The target is a bacterial GST N-terminal domain-containing protein.

Target sequence: MQLIGMLDSPYVRRVAISLQLLELRFEHRALSVFSTFDEFQRINPLVKAPTLICDDGTVLIDSGLILDYAETLAAPRSLMPSALAPRTQALRRIGLALAACEKSVQVVYEHNLRPREKLHQPWLERVTGQLHAALQALQDEWEGRVPELSEANIDQAAVSTAVAWQFAVQMLPELIDPARYPALVELSTRAERLAPFRAAPHGLGTCSDSA

Starting binder sequence: GVEELLAALEEIYNTALAWKREMERTGNDALAEQYAGLINAVARYYNRVKKRGGSPVEIAAFATLIDNFENRLAALERESRKFIRELKRLGLYR

Computed backbone of the complex, before any changes:
Amino acid sequence: MQLIGMLDSPYVRRVAISLQLLELRFEHRALSVFSTFDEFQRINPLVKAPTLICDDGTVLIDSGLILDYAETLAAPRSLMPSALAPRTQALRRIGLALAACEKSVQVVYEHNLRPREKLHQPWLERVTGQLHAALQALQDEWEGRVPELSEANIDQAAVSTAVAWQFAVQMLPELIDPARYPALVELSTRAERLAPFRAAPHGLGTCSDSA
Amino acid sequence: GVEELLAALEEIYNTALAWKREMERTGNDALAEQYAGLINAVARYYNRVKKRGGSPVEIAAFATLIDNFENRLAALERESRKFIRELKRLGLYR
Repeated sequence: MQLIGMLDSPYVRRVAISLQLLELRFEHRALSVFSTFDEFQRINPLVKAPTLICDDGTVLIDSGLILDYAETLAAPRSLMPSALAPRTQALRRIGLALAACEKSVQVVYEHNLRPREKLHQPWLERVTGQLHAALQALQDEWEGRVPELSEANIDQAAVSTAVAWQFAVQMLPELIDPARYPALVELSTRAERLAPFRAAPHGLGTCSDSA
Repeated sequence: GVEELLAALEEIYNTALAWKREMERTGNDALAEQYAGLINAVARYYNRVKKRGGSPVEIAAFATLIDNFENRLAALERESRKFIRELKRLGLYR
């Protein structure tokens, strides 16, 4: 199967890390050999949706749907708790991480891709506030609860949170004060040392087999 | 400490700048743009680290981010070396 997209997208990065942790074989290719994907990326270069081309040729879009498919392929291996209560907590954390990704992308798009004279300041202030709210909610979820991490024990909530945090701090350094989010710093520090994260660094590249 | 972080950021900046100039010289504007992005991110963090000093939490966050910048630089260097090898294979490198 083929993963299409670059690691400057937190959604592509979250898929690339998860496929490695699920021990699924994939080819990671840069943005699209298809003209339709090239057009999409030119229209919205900051929101690069991961695309998975399945072995049967089926094309899946959206990182959450791609990972649902990948969980089915990898069974019984999983990044998700099986019991309802811990799975519900994982789903909440994933939802907050994806919201932080969305708000980070919206801020990056407004700040870095629009001419300064065309900035919509009230909208930018609202989206920035929503970003900080999502990061604060994640901080509250993880405070006092960040485990030691290994490839064997890391779950999708930790993967998605670490990816969201690293994207925000790399793309929005003037807006993110790490001292406000010590649990996210701790989680990121532990996660980013793992081989699947090091093989898929944030940036305009693809997953590397050599770390 | 803060001084080690600033030194690491300077090293990344200077290495990335040298590669950006090489990619511009050899006509790879896409890679040059990626180095420019890394240079800008490094410069923004250098100014932030220098201005604030840093609490223990901030130092830990900056250390992880600098490790990520080093991994981005290494990945870009691998792509740059691959590009230069291709130019040499085609007889186009000067």

All structures and binding effects described here are computed predictions, not measurements.

## Trial 1: Tyr45 to Phe

In silico, changing binder Tyr45 to Phe sharply lowers affinity relative to the starting design, which remains the reference. Tyr45, on helix 2, rests against target Val169 and Pro173 and hydrogen-bonds to the Val169 backbone. Phenylalanine lacks the hydroxyl for that bond, but the variant cannot be placed reliably on the target, so the cause is uncertain.

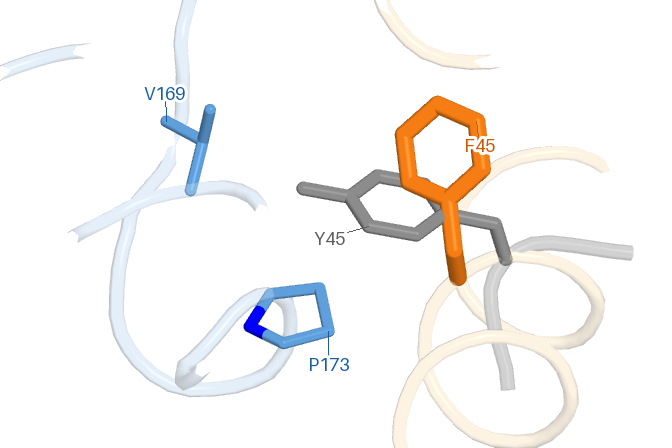
Binder Tyr45 to Phe beside target Val169 and Pro173, with the old side chain gray, the new one orange and target residues blue. Each close-up shows one of several predicted models, with close polar atoms joined by dashes; the description keeps to bonds found in a majority of the models.

## Trial 2: Arg72 to Gln

If binder Arg72 is changed to Gln, binding is predicted to be better. On helix 3, glutamine preserves the hydrogen bond to target Gln170 and the contact with His202, while adding packing against Pro201 and a bond to the His202 backbone. A shorter amide that both donates and accepts hydrogen bonds may fit here more closely. This variant becomes the reference.

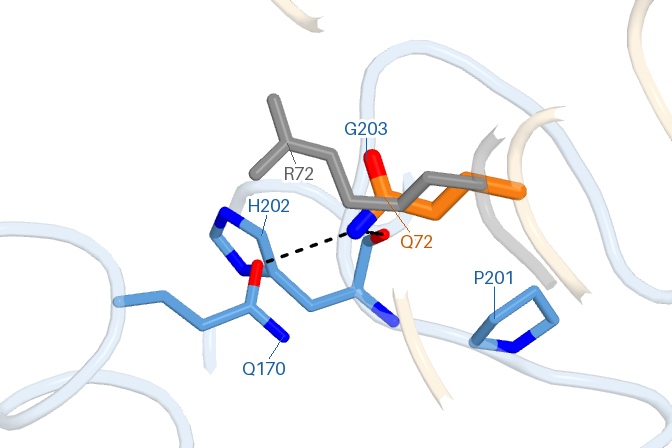
Binder Arg72 to Gln, with target Gln170, Pro201, His202 and Gly203.

## Trial 3: Leu65 to Phe

Predicted binding with binder Leu65 to Phe worsens greatly. The helix 3 leucine lies against target Val169 and Gln170 in the starting design, whereas the variant has no dependable bound arrangement. An aromatic ring may be too bulky for this space. Leu65 stays.

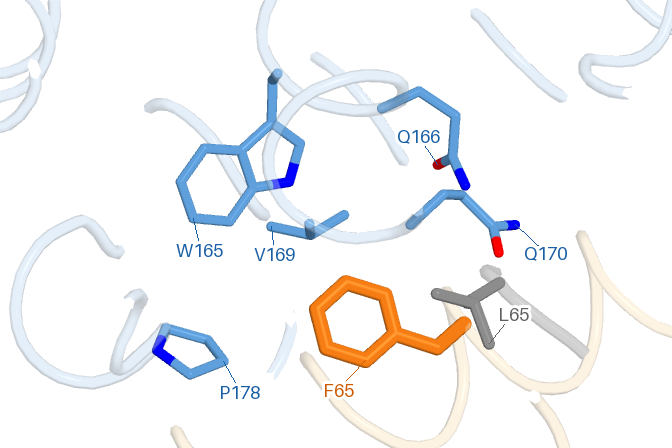
Binder Leu65 to Phe, with target Trp165, Gln166, Val169, Gln170 and Pro178.

## Trial 4: Phe62 to Tyr and Leu76 to Tyr

In silico, combining Phe62 to Tyr and Leu76 to Tyr on binder helix 3 improves affinity over the reference. Either ring at position 62 only grazes target Pro178. Leu76 has no persistent contact, but Tyr76 hydrogen-bonds to the backbone of target Leu204. That bond may help, although neither edit is tested alone and contacts also shift at binder Glu58 and Asn68. Both edits are carried forward.

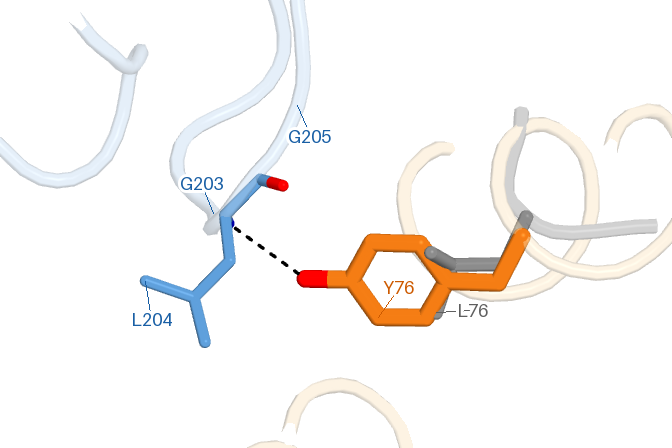
Binder Leu76 to Tyr, with target Gly203, Leu204 and Gly205.

## Trial 5: Asn71 to Asp

If binder Asn71 is changed to Asp, binding is expected to be better. This helix 3 position keeps its contact with target Pro201 and gains packing and a salt bridge with target Arg198. Binder Asp67 loses its own bridge to that arginine, suggesting that position 71 is the better place for the negative charge. Asp71 joins the reference.

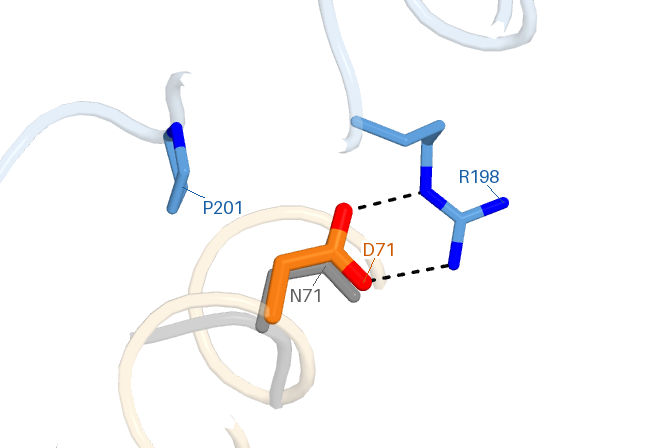
Binder Asn71 to Asp, with target Arg198 and Pro201.

## Trial 6: Leu65 to Ile

Modelled binding with binder Leu65 to Ile holds. Leucine contacts target Gln170 in the current reference, and isoleucine touches both Gln170 and Val169. The site appears to tolerate different aliphatic branching at the same size, in contrast to the larger phenylalanine. The reference keeps Leu65.

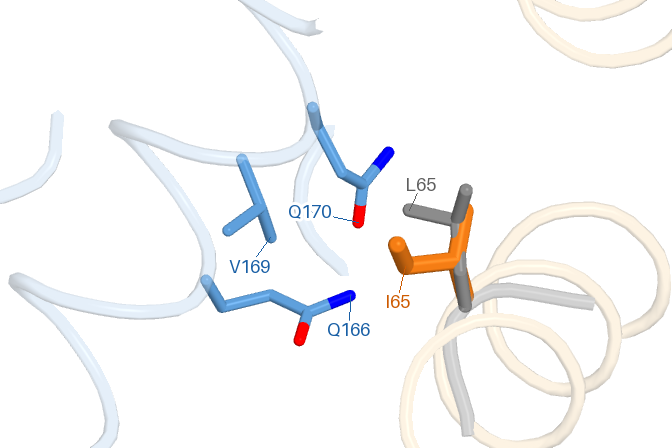
Binder Leu65 to Ile, with target Gln166, Val169 and Gln170.

## Trial 7: Asp67 to Glu

In silico, the binder Asp67 to Glu variant's affinity is on par with the reference. Asp67, on helix 3, now only brushes target Arg198, and glutamate finds no lasting partner. With binder Asp71 supplying the salt bridge, a longer acid probably has little to add. The edit is not kept.

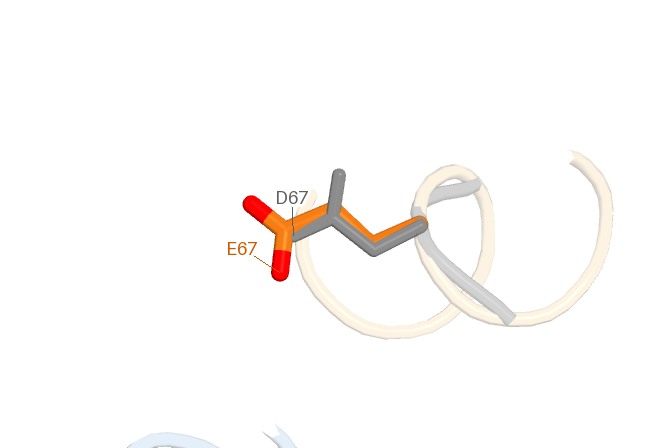
Binder Asp67 to Glu, with no target residue near enough to draw.

## Trial 8: Asn68 to Thr

If binder Asn68 is changed to Thr, binding is predicted to be much poorer. From helix 3, asparagine contacts target Pro201 and hydrogen-bonds to the His202 backbone. Threonine instead bonds to target Gln166 and lies against Thr189. The shorter, branched side chain may be unable to reach the target loop, and its new contacts apparently do not compensate. Asn68 stays.

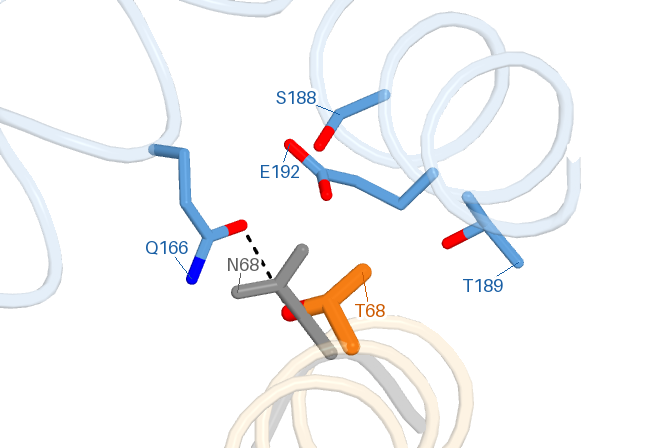
Binder Asn68 to Thr, with the old binder overlaid on the new pose, beside target Gln166, Ser188, Thr189 and Glu192.

## Trial 9: Arg44 to Phe

Computed binding with binder Arg44 to Phe worsens. The helix 2 arginine forms a salt bridge with target Glu174, bonds to the Met171 backbone and rests on Pro173. Phenylalanine touches Pro173 and Glu174 but supplies neither polar interaction, which probably explains the decline. Arg44 is retained.

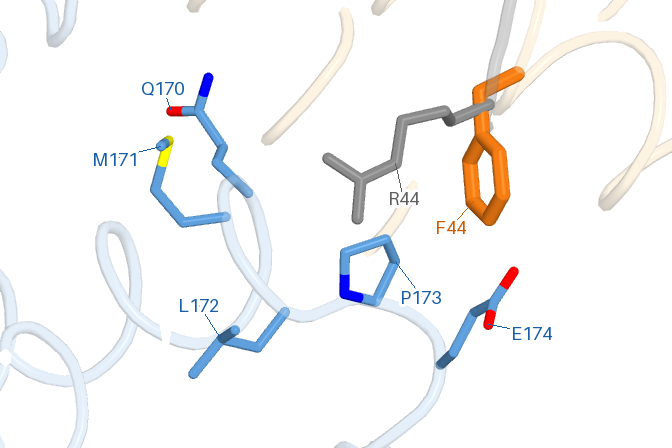
Binder Arg44 to Phe, with target residues Gln170 through Glu174.

## Trial 10: Arg48 to Trp and Ser55 to Tyr

In silico, pairing binder Arg48 to Trp with Ser55 to Tyr lowers affinity far below the reference. Arg48, on helix 2, hydrogen-bonds to the backbones of target Pro173 and Ile176, whereas tryptophan only leans against Pro173 and Glu174. In the binder loop, Ser55 skims target Ala179 and tyrosine makes no stable contact. The lost backbone bonds are a plausible cause, but the two effects cannot be separated. Neither edit is kept.

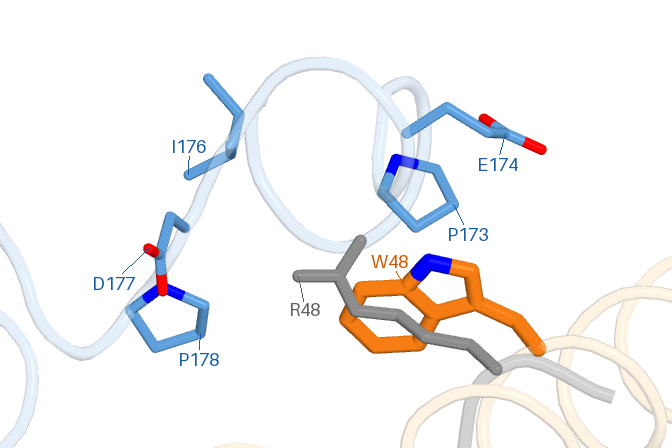
Binder Arg48 to Trp, with target Pro173, Glu174, Ile176, Asp177 and Pro178.

## Trial 11: Thr64 to His

If binder Thr64 is changed to His, binding is expected to be far poorer. The helix 3 threonine hydrogen-bonds to target Thr189 and sits against Glu192. Histidine exchanges these contacts for bonds to target Gln166 and Ser188. A compact hydroxyl side chain seems to suit this helical surface better than a ring, even one that finds new partners. Thr64 stays.

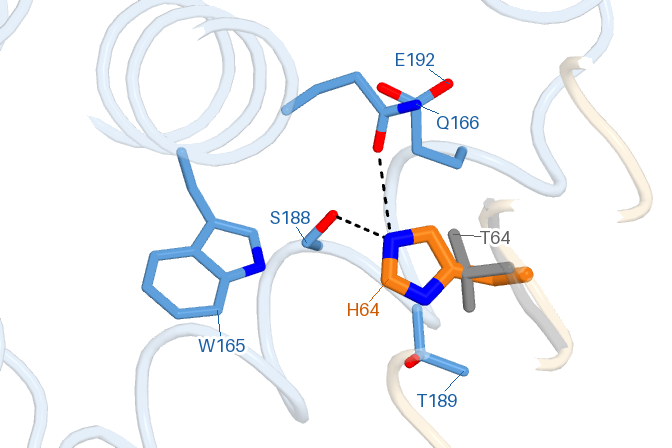
Binder Thr64 to His, with target Trp165, Gln166, Ser188, Thr189 and Glu192.

## Trial 12: Ala41 to Arg

Predicted binding with binder Ala41 to Arg improves. Alanine on helix 2 makes no sustained contact, while arginine lies along target Gln170 and hydrogen-bonds to it. Binder Phe69 also gains contact with that glutamine. A long hydrogen-bond donor appears to span a gap that a small residue leaves open. Arg41 enters the reference.

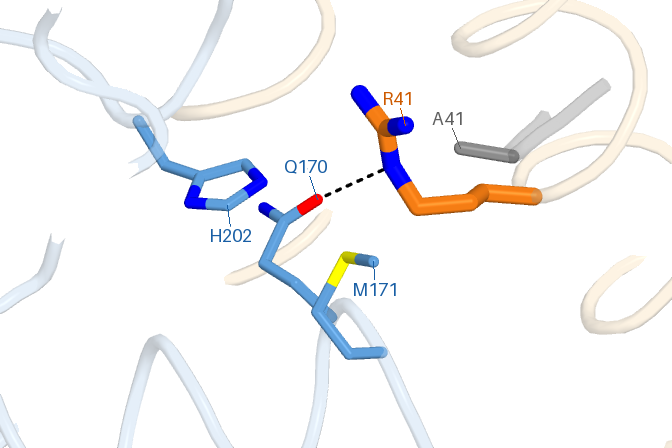
Binder Ala41 to Arg, with target Gln170, Met171 and His202.

## Trial 13: Ala30 to Phe

In silico, the binder Ala30 to Phe variant's affinity roughly matches the reference. Alanine on helix 2 has no regular partner, whereas phenylalanine reaches the hydrophobic target residues Met6 and Leu204. The contacts do not explain why this added packing brings no clear gain. The reference is unchanged.

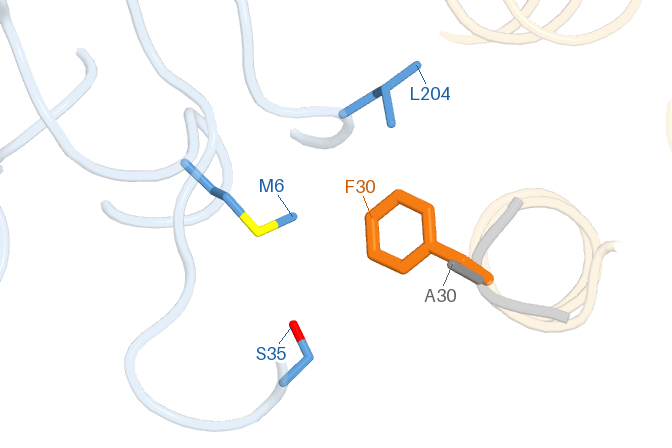
Binder Ala30 to Phe, with target Met6, Ser35 and Leu204.

## Trial 14: Val57 to Ala and Arg78 to Asn

If Val57 to Ala and Arg78 to Asn are both made on binder helix 3, binding is predicted to be much poorer. Valine nestles against target Pro182 and Val185, while alanine only grazes Pro178, Ala179 and Val185. Arg78 has a marginal contact with target Ser208 that asparagine lacks. Lost hydrophobic packing at position 57 is a reasonable explanation, though neither edit is isolated. Both are dropped.

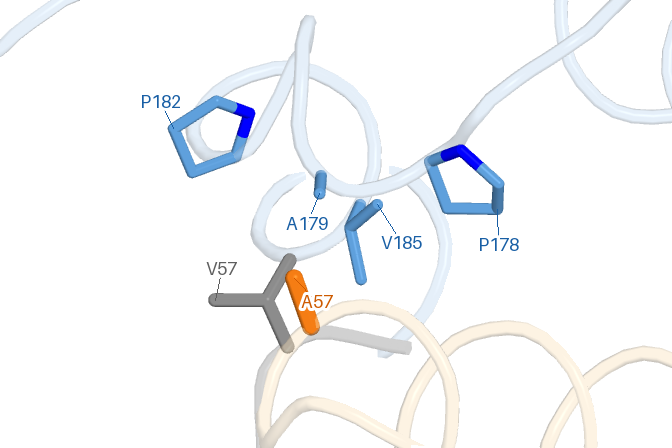
Binder Val57 to Ala, with target Pro178, Ala179, Pro182 and Val185.

## Trial 15: Arg41 to Ser

Modelled binding with binder Arg41 to Ser worsens. Serine loses both the hydrogen bond and the packing with target Gln170. Like alanine, it seems too short, suggesting that polarity helps here only with sufficient reach. Arg41 is retained.

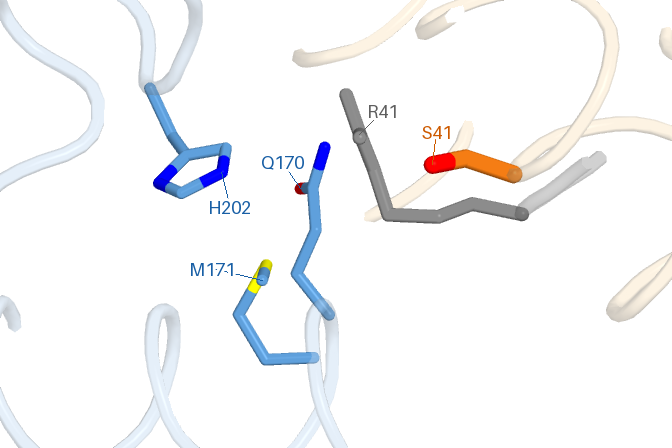
Binder Arg41 to Ser, with target Gln170, Met171 and His202.

## Trial 16: Ala30 to Phe and Tyr45 to Thr

In silico, combining binder Ala30 to Phe with Tyr45 to Thr improves affinity over the reference. Phe30 adds contacts with target Met6, Ser35 and Leu204. Thr45 gives up tyrosine's packing and backbone bond at target Val169 and only brushes Pro173. Meanwhile, binder Arg48 gains packing against target Pro173 and Glu174 and a bond to the Glu174 backbone.

Because Phe30 alone is neutral, the gain appears to need Thr45, by itself or in combination. The smaller residue may let Arg48 settle closer, which a phenylalanine at position 45 might not allow. Tyrosine's hydrogen bond is evidently dispensable in this setting. Both edits are carried forward.

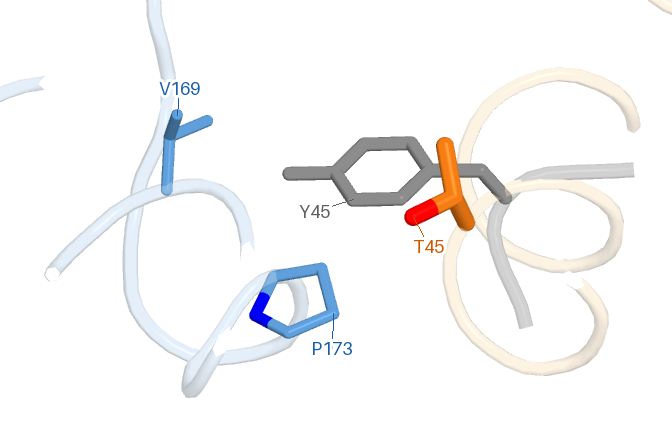
Binder Tyr45 to Thr, with target Val169 and Pro173.

## Trial 17: Asp71 to Trp and Gln72 to Tyr

If binder Asp71 to Trp and Gln72 to Tyr are made together, binding is expected to be poorer. Trp71 touches target Arg198 and bonds to its backbone, but the salt bridge reverts to binder Asp67. Tyr72 lies against target Pro201 and His202 without glutamine's bond to Gln170. Either lost polar interaction could contribute to the decline. Neither edit is kept.

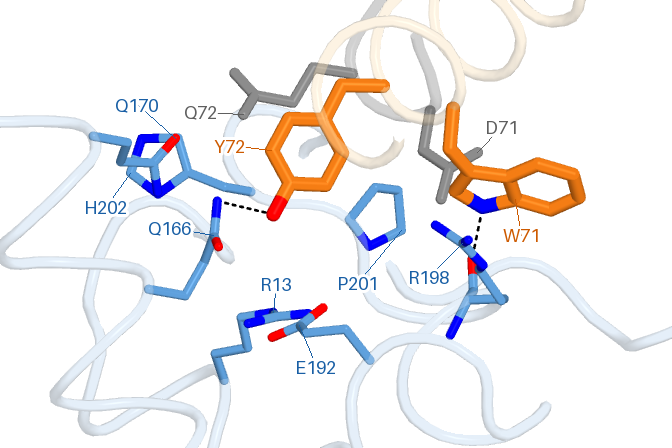
Binder Asp71 to Trp and Gln72 to Tyr, with target residues including Gln170, Arg198, Pro201 and His202.

## Final design and target preferences

The best design in the series is that of trial 16, predicted to bind far better than the start. It carries Ala30 to Phe, Ala41 to Arg, Tyr45 to Thr, Phe62 to Tyr, Asn71 to Asp, Arg72 to Gln and Leu76 to Tyr.

Final binder sequence: GVEELLAALEEIYNTALAWKREMERTGNDFLAEQYAGLINRVARTYNRVKKRGGSPVEIAAYATLIDNFEDQLAAYERESRKFIRELKRLGLYR

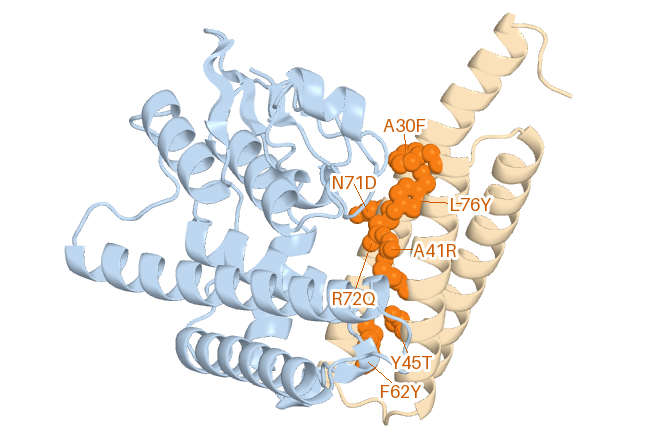
The final complex, with the target pale blue, the binder pale orange and side chains that differ from the start as orange spheres.

On binder helix 2, the predictions favor long hydrogen-bond donors: Arg41 for target Gln170, Arg44 for target Glu174, and Arg48 for the target backbone around Pro173 and Ile176. On helix 3, they favor modestly sized polar residues: Thr64 for target Thr189, Asp71 for target Arg198, and Gln72 for target Gln170 and His202. Asparagine is preferred to threonine at position 68, although it has no steady contact in the final model.

The favored packing places binder Val57 against target Pro182 and Val185, and leucine or isoleucine at position 65 against target Gln170. Binder Phe30 and Tyr76 meet target Leu204, but their benefit appears only in paired edits, with Thr45 and Tyr62 respectively.

The predictions argue against phenylalanine at binder positions 44, 45 and 65, histidine at 64 and short residues at 41. Less directly, paired edits caution against aromatic rings at 48, 71 and 72 and against shrinking Val57.